Q: The target is a flagellar basal-body/hook protein C-terminal domain-containing protein from Nisaea, possibly just one domain of it: MSISGALNIAVSGVLSAGARTGNAANNLANVRSVAAPADEVLRPGEEIPETNANGERIFRPTEVQATTAGPAGVQTQTTLVDPASFPIYDPSAADANEDGLSSIPNVSIEQETVNLIGAQRQLEANVAVIRTGDELLEEAIDILA

The starting minibinder has 87 residues: SYRRIKQLQELIIRTLGQLIDEVTEGIDNLRTPIEDISDSDDPGYDEVKDRVNDLIAQFNATKAEARASMTELTALVALVEEKMRRQ

Here is the predicted structure of the unmutated complex.
């Protein structure tokens, strides 16, 4: 593997780790945000409204998926989590339905923390590769001198 | 050639700059859960807060490493430009 090839792969890994970090941080920031109504049935192709019946903005969790794009490295894609919310029994909640069910965003604090740990480890590894590649380029310049 | 070395170095500099920006945004977003979940009755709050603070520290350390590498590489680009001028 050439120095240029290793550096391009590391660049791809850094960008992927950045996307994973941003996604996990955003979901965690919104773990207690207004959720999509869990008791609504949507037909295929129907969109979840941006606000609930009270006019409050709905948070929709996302996830990042990495795909291998051949020699170009890693590509990332952000998609909506399905389902966007879960029902919870809370008859005192402002959005409770007739059965006493409220909605919470489909965000797992444990899973998002694991996602952040993984993103940090990926970031660390790729920064180390970049540092090593920089040292090799510096040596190559010295030889040319 | 020096031109190819310079092109690789410039790619790395742009990538590290983007990394620094993305990590900074992520750290800011991580602090929001800590500030918004204060005094919660959630029995797991202290553990989540500790884990988020540890992750912020780890991200800051990596950000500092990236910034140091970017500074060194920026100086090296200037050296490569001077050698190209002498060619």
């Amino acid at each position: 593997m050439s120095i240029s090839g290793a550096l391009n792969i590391a660049v791809s890994g850094v960008l992927s780790a950045g996307a994973r970090t941003g996604n996990a941080a955003n979901n965690l920031a919104n773990v207690r945000s207004v959720a999509a109504p869990a008791d609504e049935v949507l037909r295929p192709g129907e969109e979840i409204p941006e606000t609930n019946a009270n006019g409050e903005r709905i948070f929709r969790p996302t996830e990042v998926q990495a795909t291998t794009a051949g020699p170009a490295g890693v590509q990332t894609q952000t998609t909506l989590v399905d389902p966007a919310s879960f029902p919870i029994y809370d008859p005192s909640a402002a959005d409770a339905n007739e059965d006493g069910l409220s909605s919470i965003p489909n965000v797992s604090i444990e899973q998002e923390t694991v996602n952040l740990i993984g993103a940090q480890r990926q970031l660390e590894a790729n920064v180390a590769v970049i540092r090593t590649g920089d040292e090799l380029l510096e040596e190559a310049i010295d030889i040319l001198a | 050639s020096y031109r190819r070395i310079k092109q690789l170095q410039e790619l790395i500099i742009r990538t590290l700059g983007q990394l620094i920006d993305e990590v900074t945004e992520g750290i800011d977003n991580l602090r929001t859960p800590i500030e918004d979940i204060s005094d919660s009755d959630d029995p797991g709050y202290d553990e989540v807060k500790d884990r988020v603070n540890d992750l912020i520290a780890q991200f800051n350390a990596t950000k500092a490493e990236a910034r140091a590498s970017m500074t060194e590489l920026t100086a090296l680009v200037a050296l490569v430009e001077e050698k190209m001028r002498r060619q």

How does it sit on the target?

A: Its two long helices lie along a mostly helical surface, touching many nonpolar side chains and a few polar ones. Every structure and binding effect here is computed by a prediction model, not measured. The starting design is the current lead until another outranks it.

Q: Claim: the Phe59→Gly design and the current lead bind about equally. True or false?

A: False; it is predicted to bind worse. Phe59, on the binder's second helix, rests against target Thr21, Leu116, Gln120 and Leu123. With glycine, no reliable binding arrangement emerges. Removing the ring probably empties a largely nonpolar site, and glycine may also weaken the helix.

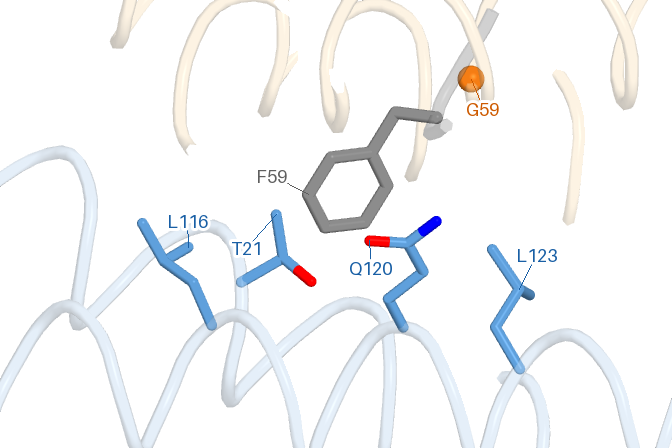
Phe59→Gly, with the old residue in gray, the new in orange, and target Thr21, Leu116, Gln120 and Leu123 in blue. Throughout, dashed lines are the polar contacts of just the one model drawn; some don't hold up in repeat predictions, and the text doesn't count them.

Q: True or false: Leu30→Glu binds less tightly than the current lead.

A: True, by the prediction. Leu30, on the binder's first helix, touches target Ala25 and Leu116, whereas the glutamate design cannot be placed with confidence. Burying a charge against those nonpolar groups is likely costly.

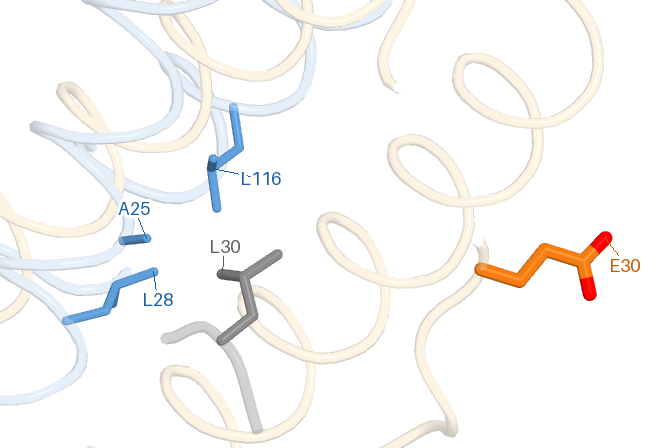
Leu30→Glu laid onto the earlier design's pose, with target Ala25, Leu28 and Leu116.

Q: I'm tempted to drop Thr15→Ser from the panel. Would I miss a better binder?

A: Not on this lead; predicted binding is about the same. Thr15 in the first helix meets target Val11 and Val14. Serine, a methyl group smaller, keeps only the Val11 contact, apparently at little cost.

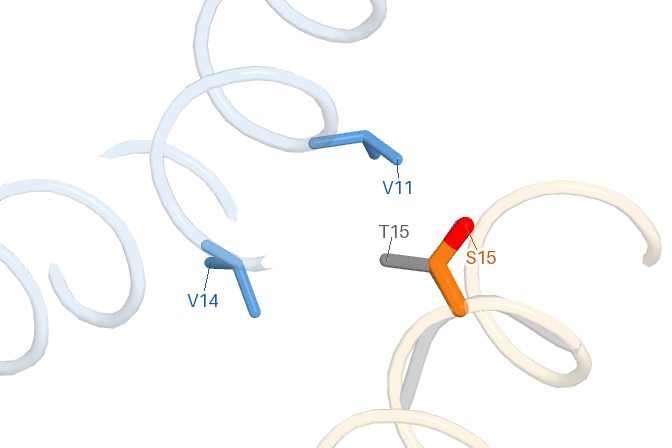
Thr15→Ser beside target Val11 and Val14.

Q: Can I order Gln7→Glu without worrying about losing binding?

A: Yes, binding is expected to hold steady. Neither side chain at this first-helix position makes lasting contact with the target, so the added charge probably stays in water.

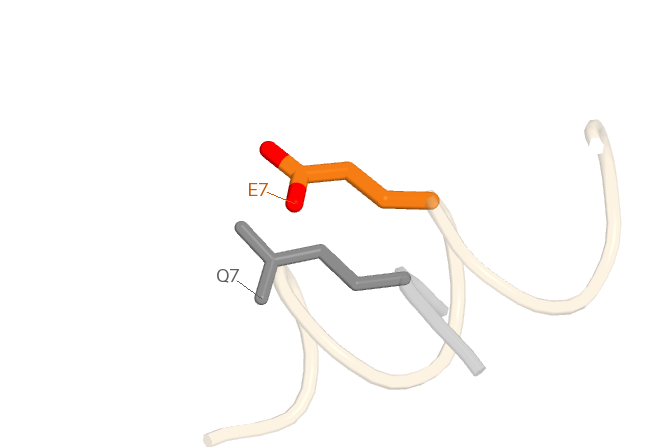
Gln7→Glu, with no target residue near enough to draw.

Q: If Thr62→Lys were made, would it lose grip on the target?

A: Yes, its predicted grip loosens. Thr62 in the second helix hydrogen-bonds to target Gln120 and nestles against target Leu123 and Val127. Lysine leaves the binder's placement uncertain. A long, charged chain seems a poor substitute for threonine's compact pairing of hydroxyl and methyl.

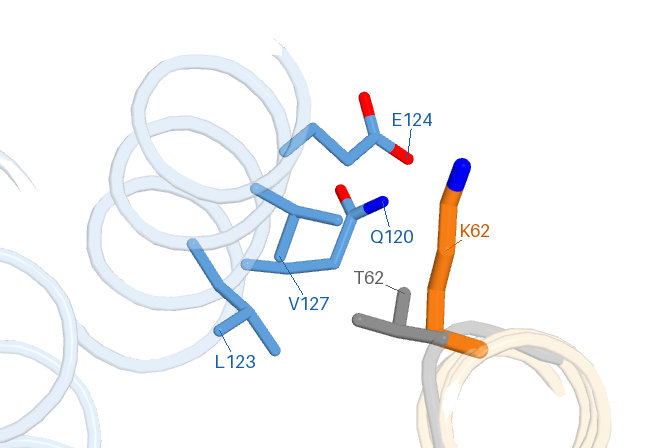
Thr62→Lys among target Gln120, Leu123, Glu124 and Val127.

Q: Claim: Phe59→Asn binds about as well as the current lead. True or false?

A: False; modelled binding is worse. The ring's contacts with target Thr21, Leu116, Gln120 and Leu123 give way to an uncertain pose. Asparagine is smaller and polar, so this result, like the glycine one, suggests the site needs hydrophobic bulk.

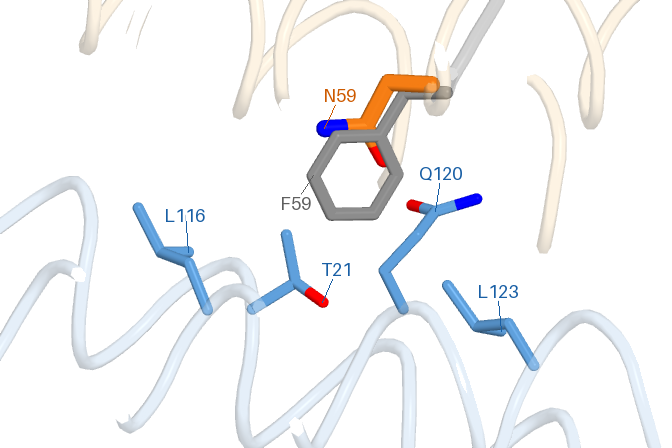
Phe59→Asn with target Thr21, Leu116, Gln120 and Leu123.

Q: True or false: Gln9→Trp weakens binding.

A: False; computed binding is roughly equal. Gln9 in the first helix only grazes target Leu137 and Ile141, and tryptophan settles against both. However, binder Tyr2, Ile5 and Gln18 lose their respective contacts with target Leu144, Ile141 and Leu15, which may cancel the gain.

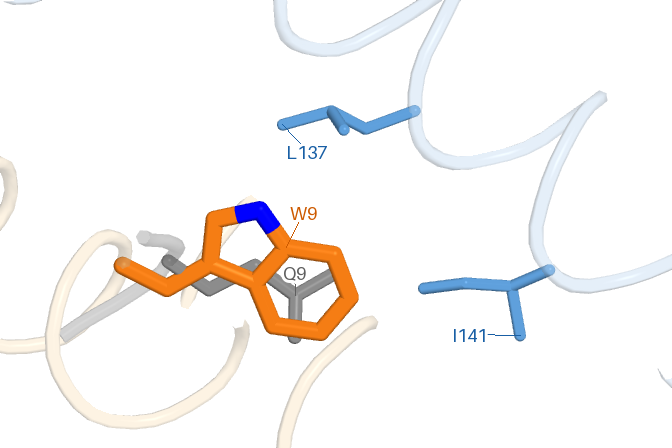
Gln9→Trp beside target Leu137 and Ile141.

Q: Would dropping Thr62→Gln mean missing a better binder?

A: No, drop it; predicted binding declines. Glutamine could in principle replace threonine's hydrogen bond to target Gln120, yet no dependable pose appears. Polarity alone seems insufficient, and the fit beside target Leu123 and Val127 probably matters too.

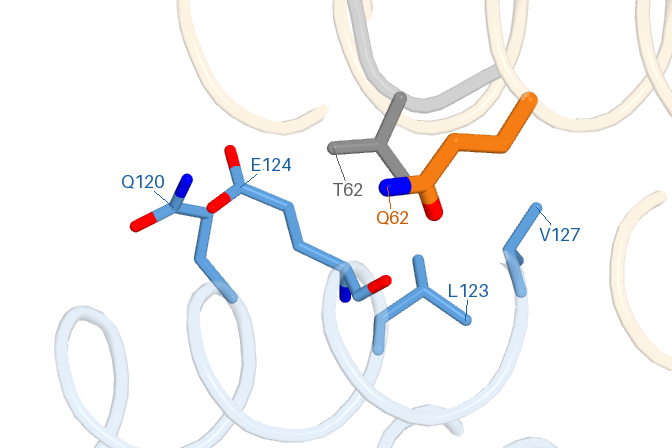
Thr62→Gln among target Gln120, Leu123, Glu124 and Val127.

Q: Can I order Lys83→Ala without sacrificing binding?

A: Yes, predicted binding holds. Lys83, near the end of the second helix, merely brushes target Ile141 and Ala145. Alanine makes no consistent contact, but there seems little to lose.

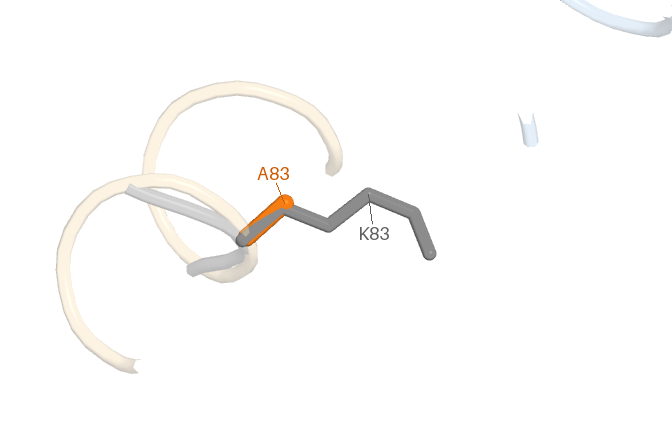
Lys83→Ala, with the old binder laid onto the new pose and no target residue near enough to draw.

Q: Would Leu30→Arg loosen the binder's grip?

A: Yes, a looser grip is predicted. Leucine lies against target Ala25 and Leu116, while arginine yields no trustworthy placement. Both charges fare worse here, which points to a need for a nonpolar side chain. The starting design remains the current lead.

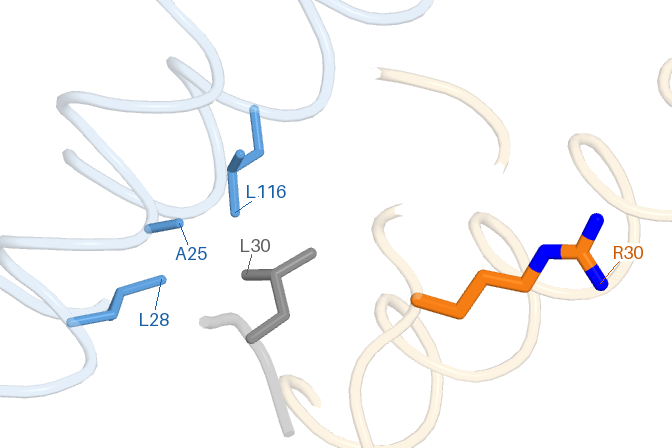
Leu30→Arg laid onto the earlier design's pose, with target Ala25, Leu28 and Leu116.

Q: Claim: Leu19→Ala and the current lead bind about equally. True or false?

A: False; it is predicted to bind far better and becomes the current lead. Leu19 in the first helix touches target Val14 and Leu123, and alanine keeps only Val14. Nearby, binder Leu16 now reaches target Val14, binder Val23 meets target Thr21, and binder Glu22 hydrogen-bonds to the backbone of the target's own Ala19.

Some contacts go: binder Leu30 and Pro33 leave target Leu116 and Leu28 respectively, and binder Gln58 loses a backbone hydrogen bond with target Gln120. Leucine may prop the helices apart, with alanine letting its neighbours settle closer.

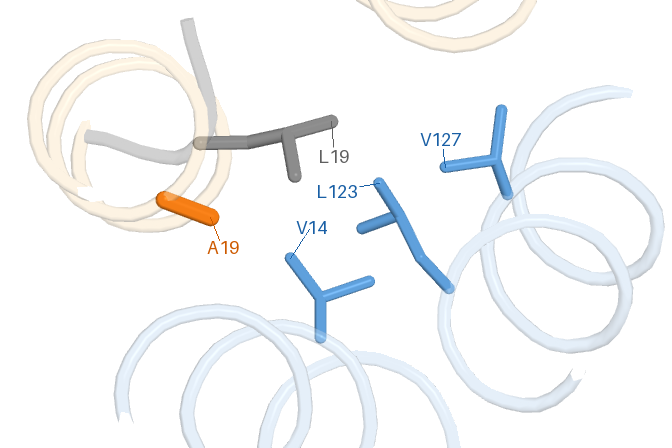
Leu19→Ala with target Val14, Leu123 and Val127.

Q: True or false: adding Thr62→Asn makes this lead bind less tightly.

A: True, predicted binding weakens, so threonine stays. Asparagine still touches target Leu123 and Glu124 but loses the hydrogen bond to target Gln120 and the contact with target Val127, while contacts elsewhere shift both ways. Even a similarly sized polar residue seems unable to mimic threonine's branched shape.

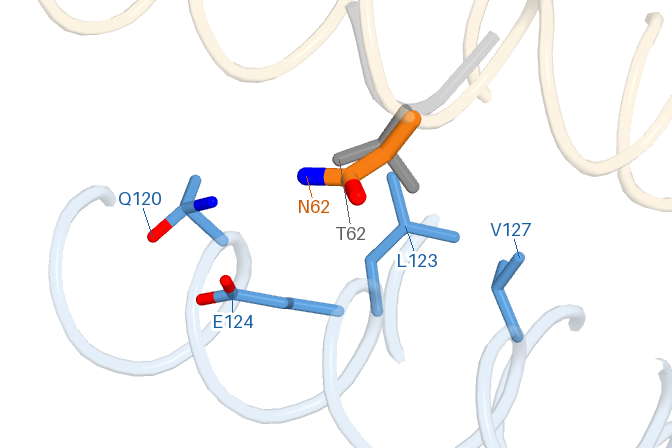
Thr62→Asn among target Gln120, Leu123, Glu124 and Val127.

Q: I'm inclined to leave out Leu79→Phe. Would I miss an improvement?

A: No, modelled binding is about the same, and the lead stands. Either side chain, late in the second helix, rests on target Ile141. Binder Glu72 is no longer close to the like-charged target Asp134, but binder Lys83 loses touch with target Ile141.

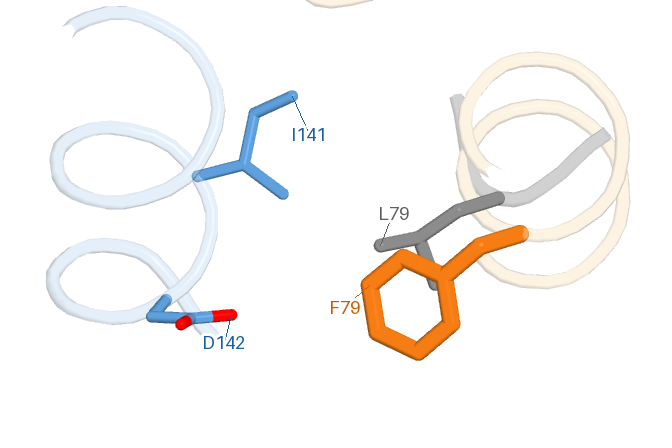
Leu79→Phe beside target Ile141 and Asp142.

Q: Can I order Thr15→Ser on the lead carrying Ala19 without losing binding?

A: Yes, binding is expected to improve, and this becomes the current lead. Threonine here touches target Val11 and Leu15, and serine retains only Leu15. Binder Leu55 also loses contact with target Gln120. These losses don't explain the gain, but the earlier neutral result suggests that this mutation's value depends on binder position 19, one helical turn away.

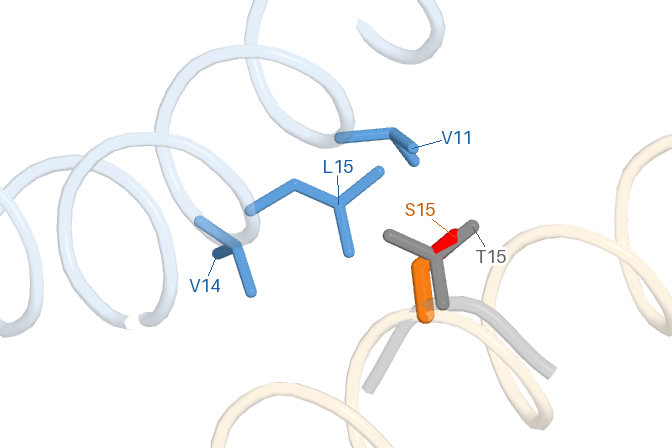
Thr15→Ser with target Val11, Val14 and Leu15.

Q: If Pro33→Phe were made, would it lose grip?

A: No, its predicted grip tightens, making it the current lead. Pro33, late in the first helix, touches only target Ala29. Phenylalanine instead spans target Leu28, Val31 and Ile109, a nonpolar patch that plausibly suits a large ring. Binder Asn29 gains target Ala25 and Ala29, and binder Leu30 trades target Leu28 for Leu116, although binder Leu11 and Ile37 lose contacts. Replacing proline may also steady the helix.

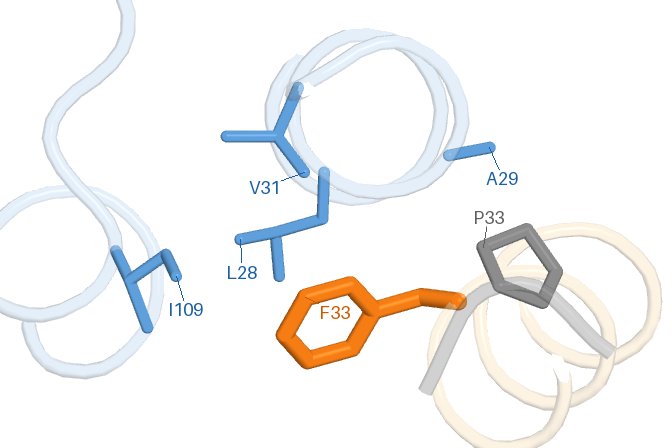
Pro33→Phe with target Leu28, Ala29, Val31 and Ile109.

Q: Claim: Phe33→Ile leaves binding about equal. True or false?

A: False; computed binding is worse, so phenylalanine stays. Isoleucine touches target Leu28 and Ala29 but misses Val31 and Ile109. Since it too is nonpolar and avoids proline's backbone constraint, the ring's reach probably matters.

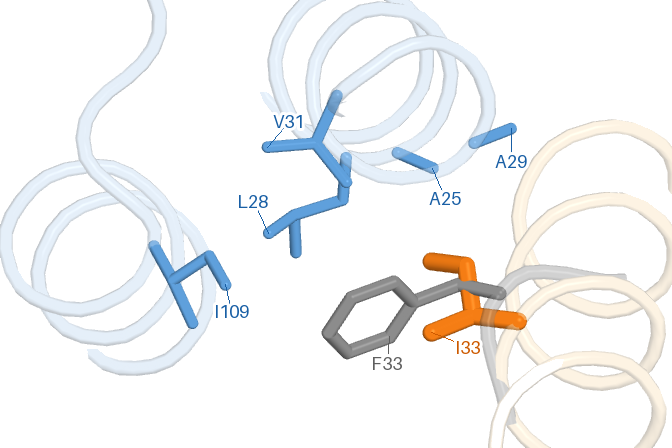
Phe33→Ile with target Ala25, Leu28, Ala29, Val31 and Ile109.

Q: True or false: Lys83→Leu binds less tightly than the current lead.

A: False; predicted binding is roughly equal, and lysine stays. In this lead it leans on target Ile141, whereas leucine meets Ala145 at the end of the target chain. Binder Arg51 also loses contact with target Thr113. As with alanine, the position appears tolerant.

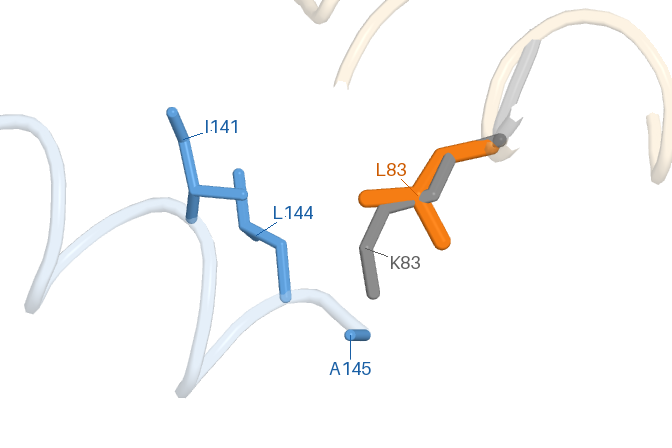
Lys83→Leu near target Ile141, Leu144 and Ala145.

Q: If I drop Glu65→Lys, do I miss a better binder?

A: No, it is predicted to bind about the same. Glu65 in the second helix skims target Val127 and Arg131. Lysine forms a salt bridge with target Glu124 and a backbone hydrogen bond with target Arg131. Binder Asp36 also pairs with target Arg32, and binder Thr62 hydrogen-bonds to target Glu124, but binder Glu72 loses its salt bridge to target Arg131. That loss, and competition from water, may offset the new bonds.

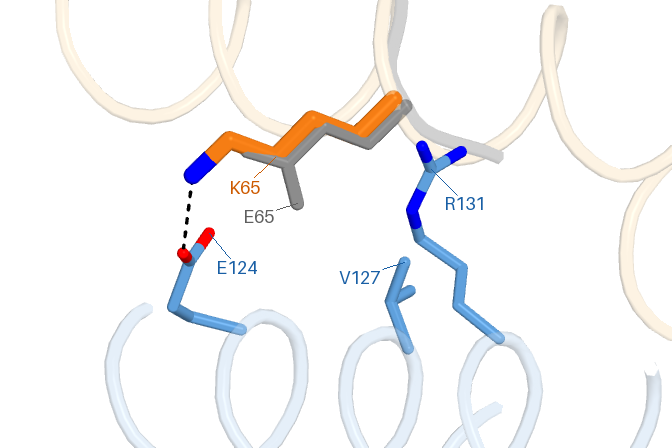
Glu65→Lys with target Glu124, Val127 and Arg131.

Q: Which design comes out best overall?

A: The one carrying Leu19→Ala, Thr15→Ser and Pro33→Phe. It is predicted to bind far better than the start, with a confidently modelled interface.

Its sequence is: SYRRIKQLQELIIRSLGQAIDEVTEGIDNLRTFIEDISDSDDPGYDEVKDRVNDLIAQFNATKAEARASMTELTALVALVEEKMRRQ

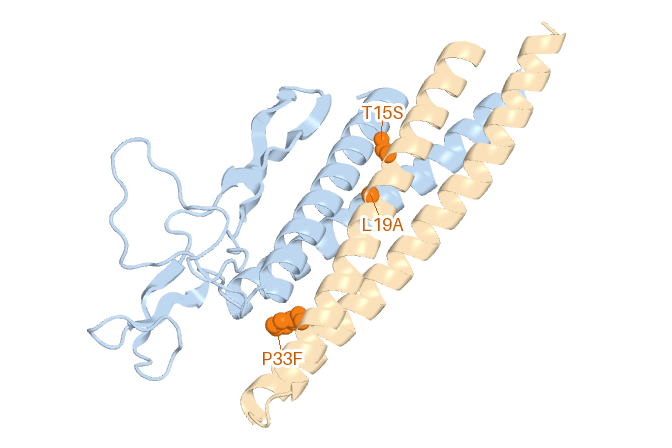
The final complex, with the target pale blue, the binder pale orange, and binder Ser15, Ala19 and Phe33 side chains as orange spheres.

Q: What does this target want from a binder?

A: The predictions favor small side chains at binder positions 19 and 15, facing target Val14 and Leu15, with serine helping once alanine is in place. They favor phenylalanine at 33, reaching target Leu28, Val31 and Ile109, and at 59, against target Thr21, Leu116 and Leu123. Binder Leu30 supplies further nonpolar contact, while binder Thr62 combines a compact fit with a hydrogen bond to target Gln120.

They argue against leucine's bulk at 19, charge at 30, smaller replacements for either ring, and lysine, glutamine or asparagine at 62. The mutations at binder positions 7, 9, 65, 79 and 83 change little, even where they add contacts. Matching side-chain size to each patch appears to matter most.